# Replacements in a minibinder against single-stranded DNA-binding protein

The target was the single-stranded DNA-binding protein from Bacteroidota.

Target sequence: MIKLQVIGNLGRDAVVNNVNGRNVINFSVAHTERFKDSTGEQKERTVWVDCAYWSDKTAIAPYLKKGTQVYVEGGPDVRVYQNQEGKQGASLSLRVQNVQLLGSKSGSGNESTPPNGGNMAGSISNGDPVEDDLPF

Starting binder sequence: SLREEADRLRDRHSEKMMRFDEAEREARRNGGSPEAFARIDRLRDEAFLAKNRKMVPIYKAMLAQ

In silico complex, binder last:
């Protein structure tokens, strides 16, 4: 078993498609690390993770908006490819098994709050691995 | 194969994201305007939507098997 965990922000609103009666929620997560190089100059590195969440439960989708911070975990697929210039690149995709909204942390001590992003939206995960629930 | 088609779309998308990240870094170094950054964001969005449109028929074919 290989499981990848990512905390990052959505690059755009998620897209929901119904495909032959199955729902897939597609979104991209950007993880940005900031560091200083050996000359003291601040640098950034961004890793894009291409997420596919095959789920009968799409209640989380309206909350997966551009800029939303999320925790995602699932089965990774890493590919190395060569571009037309002969330079190598990498592709990282994730079959999402669990997704949690982190963008509601100001309300993380959630009392009875109005229904604009409460605990329900932040706890949409089944907790169990769904390796048998396979899209391709 | 359907898997190979999906992989090509993902690889090409990752390449586009890398190039947009490079363009964003260059704009930041050169004092790029808010419009320049907004344009790069729109290009990222268009690339994502285009990839997803192409993935749907591949998903359909995979689920039909």
């Amino acid at each position: 078993m290989i499981k990848l965990q990512v905390i990052g922000n959505l690059g755009r609103d998620a897209v929901v498609n119904n495909v032959n009666g199955r729902n897939v929620i597609n979104f991209s997560v950007a993880h940005t690390e900031r560091f200083k190089d050996s000359t003291g100059e601040q640098k950034e590195r961004t890793v894009w993770v291409d997420c596919a969440y095959w789920s009968d439960k799409t209640a989380i989708a309206p909350y997966l908006k551009k800029g939303t911070q999320v925790y995602v975990e699932g089965g990774p697929d890493v590919r190395v490819y060569q571009n037309q210039e002969g330079k190598q690149g990498a592709s990282l995709s994730l079959r999402v098994q669990n997704v949690q909204l982190l963008g509601s942390k100001s309300g993380s001590g959630n009392e009875s709050t109005p229904p604009n992003g409460g605990n329900m939206a932040g706890s949409i995960s089944n907790g169990d691995p769904v390796e048998d629930d396979l899209p391709f | 194969s359907l898997r190979e088609e999906a992989d090509r779309l993902r690889d090409r998308h990752s390449e586009k994201m890398m190039r947009f990240d490079e363009a964003e870094r260059e704009a930041r170094r050169n004092g790029g305007s808010p419009e320049a950054f907004a344009r790069i964001d729109r290009l990222r969005d268009e690339a994502f939507l285009a990839k997803n449109r192409k993935m749907v028929p591949i998903y359909k074919a995979m689920l039909a098997q």

All structures and binding outcomes here were predicted by computer, and none was measured.

## Round 1: Lys51Phe/Met62Glu

As I read the prediction, Lys51Phe/Met62Glu was a large loss for binding. In the binder's second helix, Lys51 had formed a salt bridge with the target's Asp50, and Met62 had rested against the target's Phe136. The variant could not be placed reliably on the target. Phenylalanine cannot pair with a carboxylate, and glutamate is a poor partner for an aromatic face, so either replacement could have been responsible. The starting design remained the parent sequence, the one on which the next replacement was made.

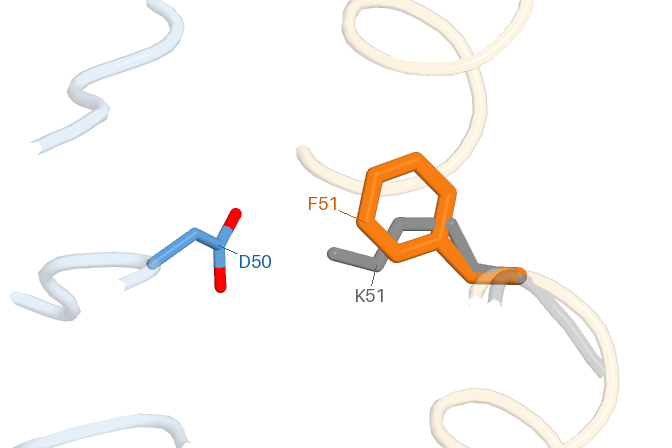
Lys51Phe, with the old side chain in gray, the new one in orange and the target's Asp50 in blue. Dashes in these pictures mark polar contacts in a single prediction; the text follows the consensus of the predictions, so the two can differ.

## Round 2: Asp11Asn

Asp11Asn, applied to this binder, yielded a looser predicted complex. Asp11, in the first helix, had made a salt bridge with the target's Arg79 and touched its Tyr81. Asparagine, similar in shape but neutral, kept the tyrosine contact and offered Arg79 only a hydrogen bond. The binder's Arg10 also came up against Arg79, so lost attraction and new repulsion may both have contributed. The parent sequence was kept.

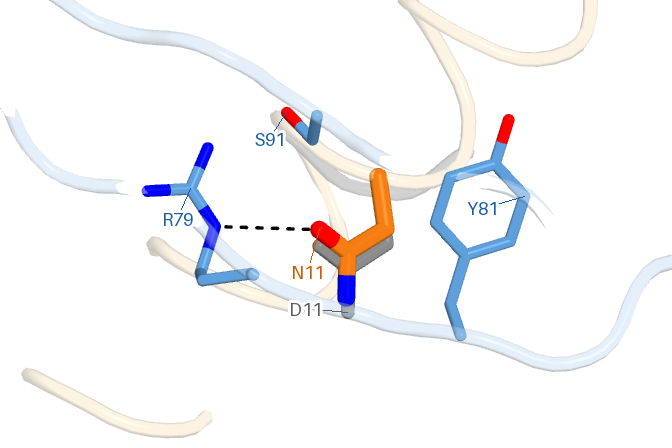
Asp11Asn with the target's Arg79, Tyr81 and Ser91.

## Round 3: Asp7Glu/Phe48His

With Asp7Glu/Phe48His present, the binder's modelled hold on the target loosened greatly. Asp7, in the first helix, had paired with the target's Arg79, while Phe48, in the second, had lain across its Arg12, Val15, Asn26 and Phe27. No dependable arrangement emerged, and the pair was dropped. The smaller, more polar histidine may have covered that patch poorly, but this round could not separate its effect from that of the longer acid.

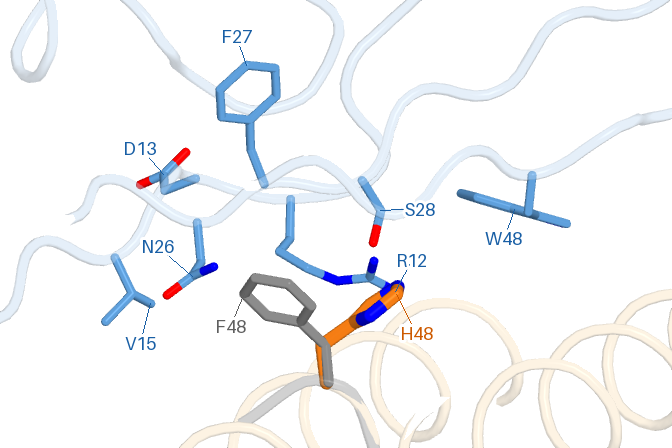
Phe48His laid onto the earlier design's pose, near the target's Arg12, Val15, Asn26 and Phe27.

## Round 4: Arg10Pro

When the binder was edited by Arg10Pro, it was predicted to bind far less strongly. Arg10 had only grazed the target's Asp50, Ser91 and Ser93, so lost contacts hardly explained why the variant had no clear docking position. Proline lacks the backbone amide hydrogen that a helix relies on, and it probably distorted the first helix. Arginine stayed.

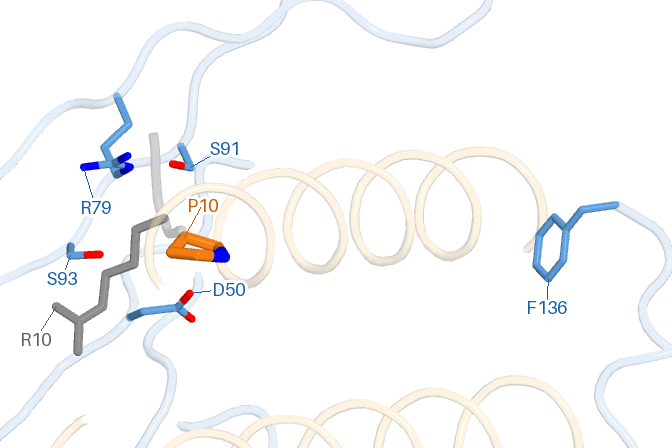
Arg10Pro with the target's Asp50, Arg79, Ser91, Ser93 and Phe136.

## Round 5: Tyr59Ser

Against the target, Tyr59Ser made for a much worse predicted binder. From the second helix, Tyr59 had nestled against a hydrophobic patch formed by the target's Val19, Val24 and Trp54. Serine is short and polar and presumably left that surface uncovered. The placement of the binder became uncertain, and the replacement was discarded.

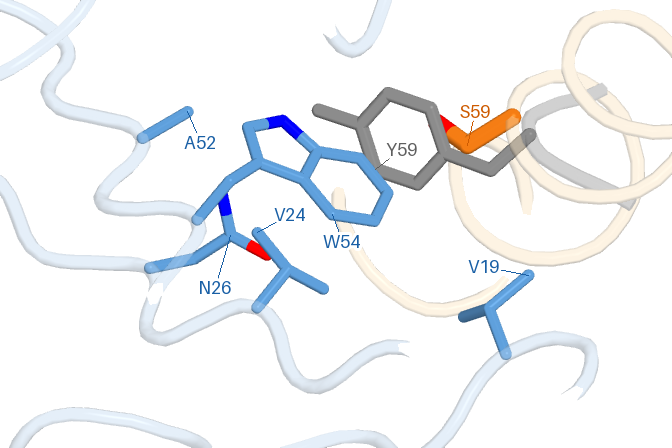
Tyr59Ser laid onto the earlier design's pose, near the target's Val19, Val24 and Trp54.

## Round 6: Ser14Leu

To my eye, Ser14Leu was a heavy loss for predicted binding. Ser14, in the first helix, had sat against the target's Tyr81 and Ser91 and hydrogen-bonded to the latter. Leucine removed the hydroxyl and added bulk where there was probably little room. No convincing complex formed, so the parent sequence kept its serine.

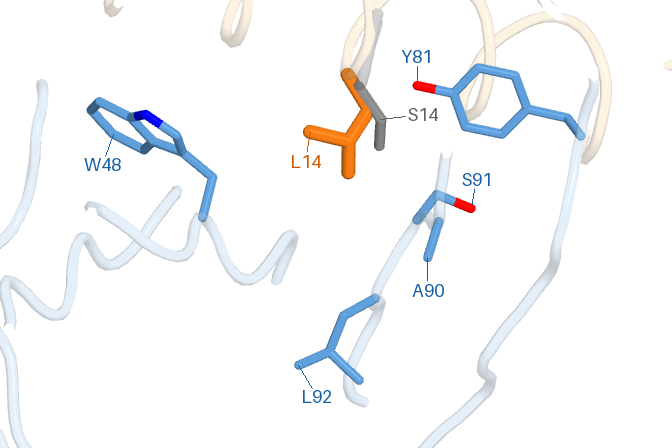
Ser14Leu with the target's Trp48, Tyr81 and Ser91.

## Round 7: Ala64Leu

Applying Ala64Leu yielded a looser binder in the prediction, though the drop was smaller than in the previous round. Ala64, near the end of the second helix, had only brushed the target's Asn20. The leucine variant could not be positioned with confidence, which so marginal a contact did not explain. It was not carried forward.

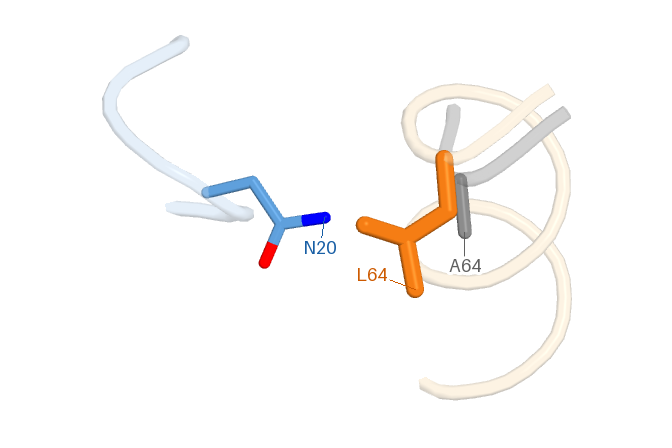
Ala64Leu beside the target's Asn20.

## Round 8: Asp21Met/Val56His

Once Asp21Met/Val56His was in place, the binder's computed grip weakened sharply. Asp21, in the first helix, had hydrogen-bonded to the target's Trp48, and Val56, in the second, had touched its Asn17. Methionine is a poor hydrogen-bond acceptor, and histidine is bulkier and more polar than valine. Either could have left the variant without a well-defined binding mode, and neither was retained.

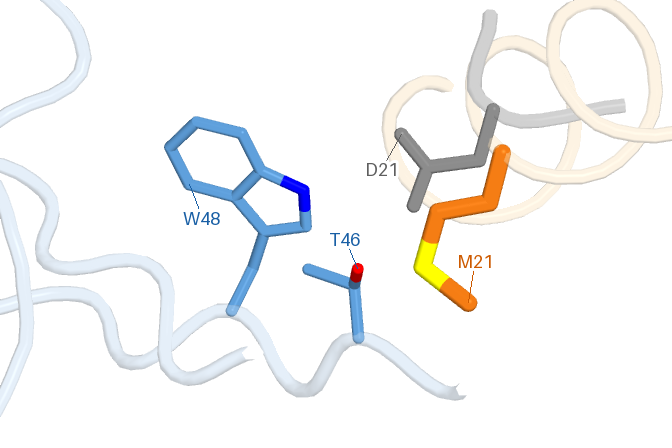
Asp21Met with the target's Thr46 and Trp48.

## Round 9: Tyr59Trp

Edited by Tyr59Trp, the binder was expected to bind the target more strongly. Tryptophan preserved the tyrosine's contacts with the target's Val19, Val24 and Trp54 and also reached its Asn26. Along the same helix, the binder's Asn52 gained hydrogen bonds to the target's Asn17 and Asn26, and the binder's Lys60 settled against the target's Asn20.

Set beside the serine of round 5, this suggested that the patch rewarded broad hydrophobic coverage, which the fused rings of tryptophan supply well. The Tyr59Trp variant became the parent sequence.

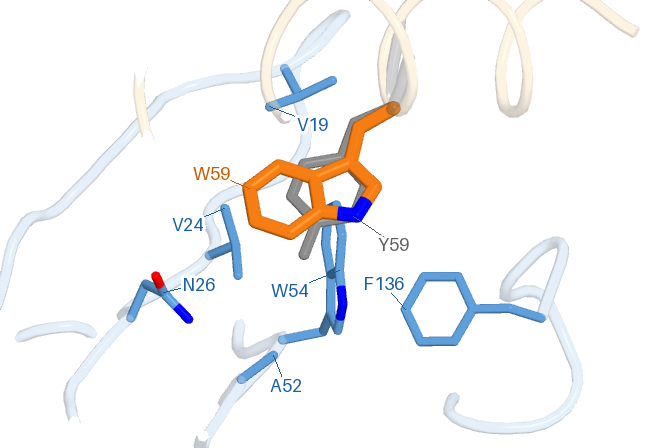
Tyr59Trp with the target's Val19, Val24, Asn26 and Trp54.

## Round 10: Glu15Phe

Against this target, Glu15Phe made for a far poorer binder in the model. In the parent sequence, Glu15 of the first helix had lain against the target's Tyr81 and Asn83 and hydrogen-bonded to both. A phenyl ring can suit a neighbouring tyrosine, but it cannot replace side-chain hydrogen bonds, which may be why no trustworthy placement was found. The replacement was set aside.

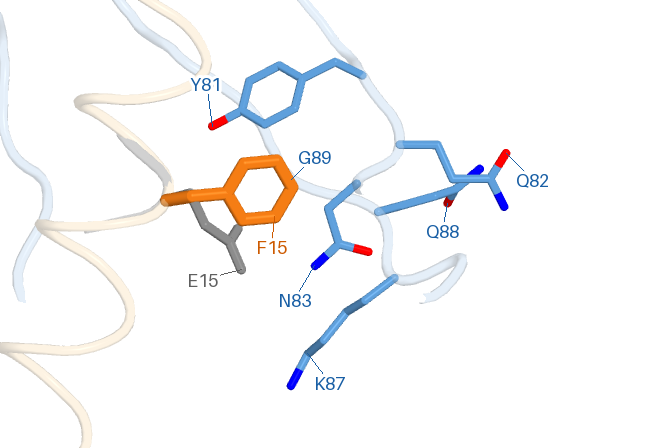
Glu15Phe with the target's Tyr81, Asn83 and Lys87.

## Round 11: Ser14Pro

The way I saw it, Ser14Pro was a major predicted loss for binding. The serine's hydrogen bond to the target's Ser91 was no longer possible, and the binder's position became unclear. Proline may also have bent the first helix, although the missing hydroxyl was a feature it shared with the earlier leucine. The parent sequence stood.

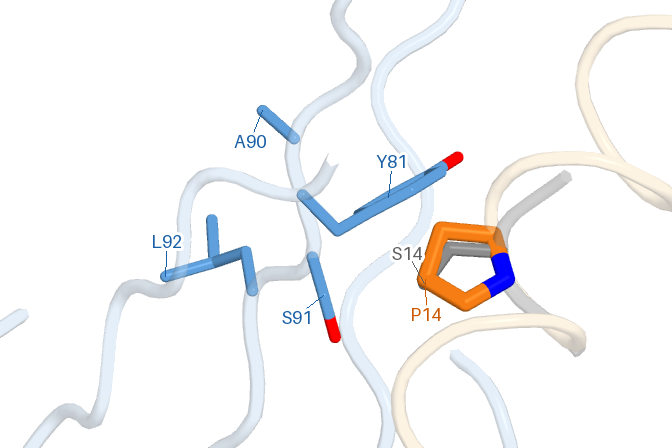
Ser14Pro laid onto the earlier design's pose, near the target's Tyr81 and Ser91.

## Round 12: Ser14Met/Asn52Gln

Ser14Met/Asn52Gln, applied to the parent sequence, yielded a much looser predicted binder. Methionine again removed the hydroxyl that had bonded to the target's Ser91. Glutamine kept the amide with which the binder's Asn52 had engaged the target's Asn17 and Asn26, but held it one carbon farther out. With no reliable structure and both replacements made together, neither could be singled out, and both were dropped.

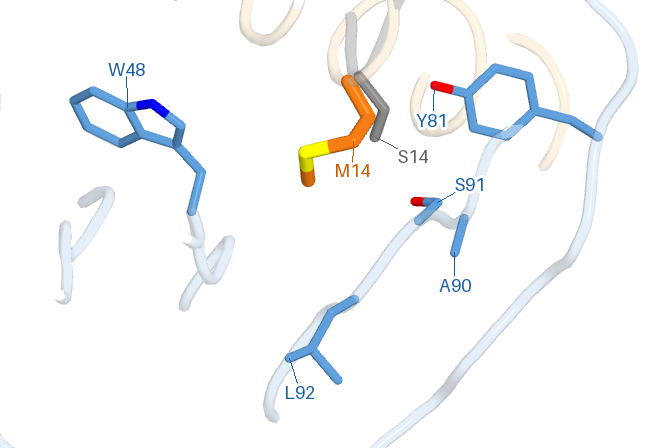
Ser14Met with the target's Trp48, Tyr81 and Ser91.

## Round 13: Phe48Leu/Asn52Gly

With Phe48Leu/Asn52Gly present, the predicted hold on the target slackened severely. These binder positions lay one turn apart on the second helix: Phe48 had spanned the target's Arg12, Val15 and Asn26 through Ser28, and Asn52 had bonded to its Asn17 and Asn26. Leucine offers less flat surface, while glycine removes the amide and tends to destabilize helices. Any of these could have explained the uncertain docking, and the parent sequence was unchanged.

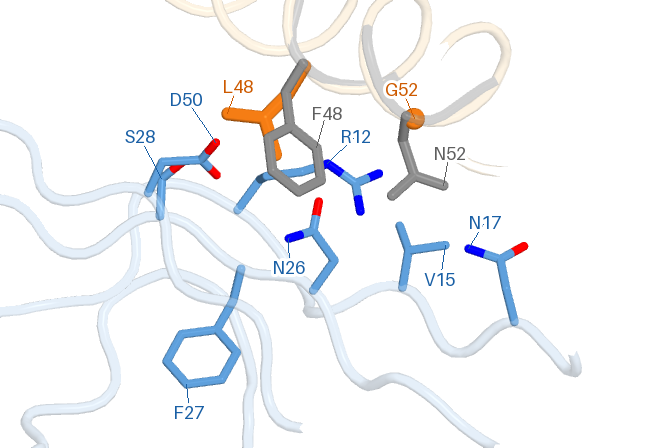
Phe48Leu/Asn52Gly laid onto the earlier design's pose, near the target's Arg12, Val15, Asn17 and Asn26.

## Round 14: Asp7Glu

When Asp7Glu was made alone, the binder was predicted to bind less strongly. Glutamate kept the salt bridge with the target's Arg79 and, unlike aspartate, avoided the like charge of its Asp77, so the contacts did not explain the decline. The loss was milder than in round 3, hinting that Phe48His had added harm there, although the parent sequences differed. Aspartate stayed.

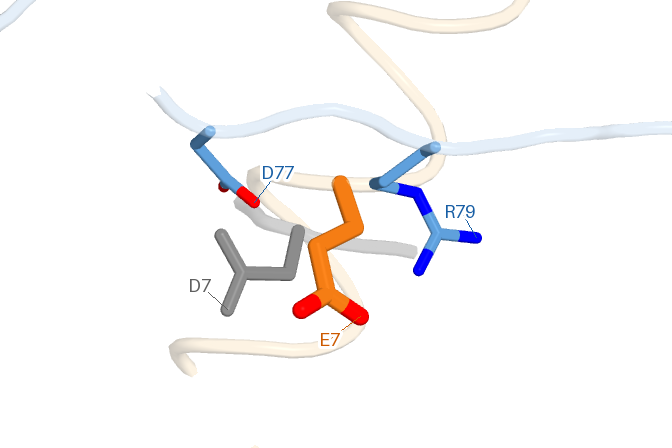
Asp7Glu with the target's Asp77 and Arg79.

## Round 15: Asp11Leu

Against the target, Asp11Leu made for a far weaker modelled binder. Leucine might in principle have kept the aspartate's contact with the target's Tyr81, but it had no charge to offer the target's Arg79. The variant found no convincing seat, plausibly for want of that salt bridge, and was discarded.

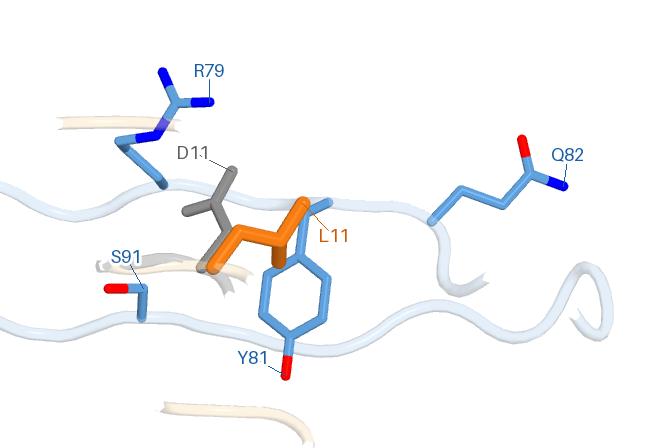
Asp11Leu laid onto the earlier design's pose, near the target's Arg79 and Tyr81.

## Round 16: Asp11Asn

In my reading, Asp11Asn, now tried alongside Trp59, was a large loss for predicted binding. In round 2 the asparagine had still hydrogen-bonded to the target's Arg79, whereas here the complex could not be modelled with confidence. Both results pointed to a need for the negative charge, but the contacts did not reveal why the penalty grew. The parent sequence was retained.

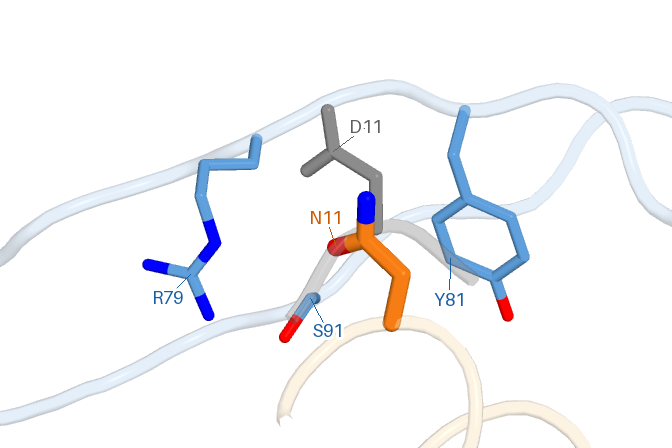
Asp11Asn beside the target's Arg79, Tyr81 and Ser91.

## Round 17: Asp11Val

Asp11Val, introduced into this binder, yielded much looser computed binding. Valine could not form the salt bridge to the target's Arg79, and its branching near the backbone is unfavorable in helices. The variant lacked a dependable orientation and was dropped. Since asparagine and leucine had also lost ground, the missing charge was the simplest common explanation.

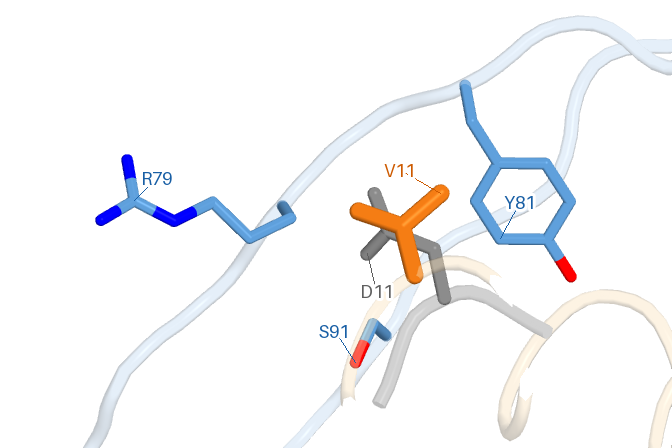
Asp11Val with the target's Arg79, Tyr81 and Ser91.

## Round 18: Glu15Asp/Met62Phe

With Glu15Asp/Met62Phe in place, the binder's predicted hold on the target tightened. Asp15 still touched the target's Tyr81 and Asn83, keeping the backbone hydrogen bond with Tyr81 and the bond to Asn83, though the glutamate's other bond to Tyr81 was gone. The binder's Met62 had touched Pro135 of the target in the parent sequence, whereas Phe62 spread across Leu134, Pro135 and Phe136 at the target's C-terminus.

The binder's Ala6 and Ile58 also closed in on that terminal phenylalanine, and its Arg10 hydrogen-bonded to the same residue's backbone. An aromatic ring plausibly suited this hydrophobic tail, but neither replacement was tested alone, so the credit belonged to the pair. Both entered the parent sequence.

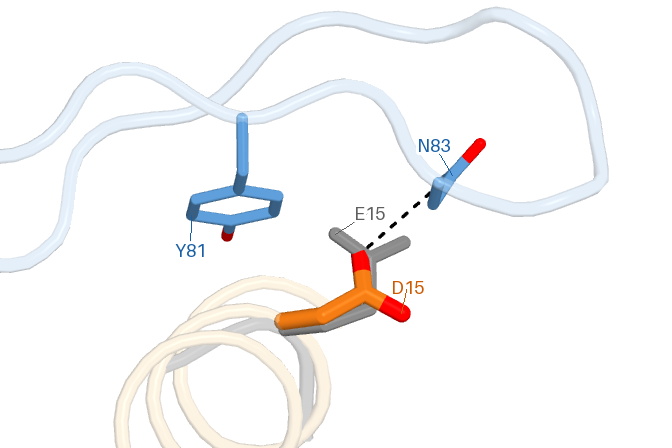
Glu15Asp with the target's Tyr81 and Asn83.

## Round 19: Asp45Gly

Edited by Asp45Gly, the binder was expected to bind far less strongly. Asp45, in the second helix, had leaned on the target's Arg12 and formed a salt bridge with it. Glycine removed that side chain and may also have made the helix more flexible. No reliable complex was obtained, and the replacement was not kept.

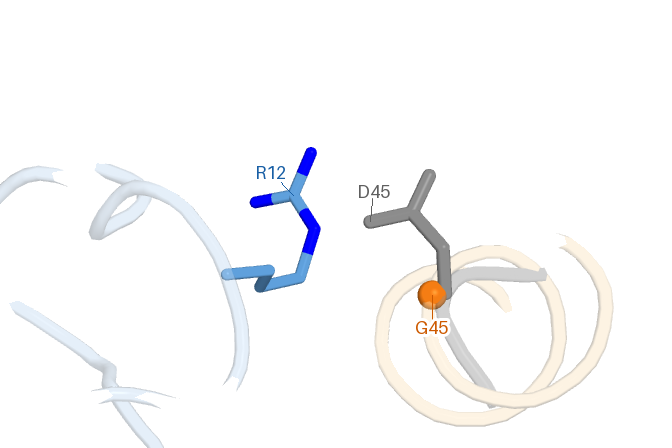
Asp45Gly laid onto the earlier design's pose, beside the target's Arg12.

## The design with Glu15Asp/Tyr59Trp/Met62Phe

The best design overall carried Glu15Asp/Tyr59Trp/Met62Phe. It was predicted to bind far better than the starting design, and its interface was modelled with confidence.

Final binder sequence: SLREEADRLRDRHSDKMMRFDEAEREARRNGGSPEAFARIDRLRDEAFLAKNRKMVPIWKAFLAQ

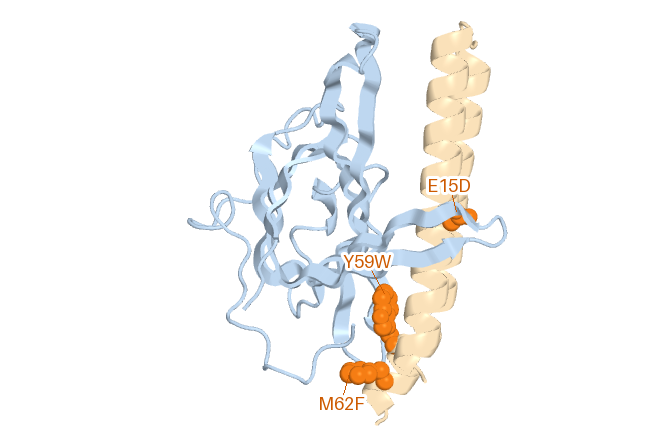
The whole final complex, with the target in pale blue, the binder in pale orange and the side chains that differ from the start as orange spheres.

## What the predictions favored against this target

Along the binder's first helix, the predictions favored short polar side chains. Position 11 appeared to need a negative charge facing the target's Arg79, and position 7 did better with aspartate than glutamate beside the same arginine. Serine was preferred at position 14, against the target's Tyr81 and Ser91. Position 15 accommodated either acid, each able to hydrogen-bond to the target's Asn83, but not phenylalanine.

Along the second helix, they favored large aromatic side chains. The clearest case was tryptophan at position 59, over the target's Val19, Val24 and Trp54. Support for the binder's Phe48 near the target's Val15, and for its Phe62 on the target's tail, came only from paired replacements. The same caution applied to the binder's polar Lys51 and Asn52, and to Asp21 in the first helix. Aspartate at position 45, opposite the target's Arg12, was strongly preferred to glycine.

The predictions argued against putting proline or glycine within the helices, removing the charge at position 11, adding bulk at position 14 or shrinking position 59. They also discouraged adding hydrophobic side chains indiscriminately: the favored designs enlarged them where the target already offered a hydrophobic surface, and kept polar partners for its charged and hydrogen-bonding groups.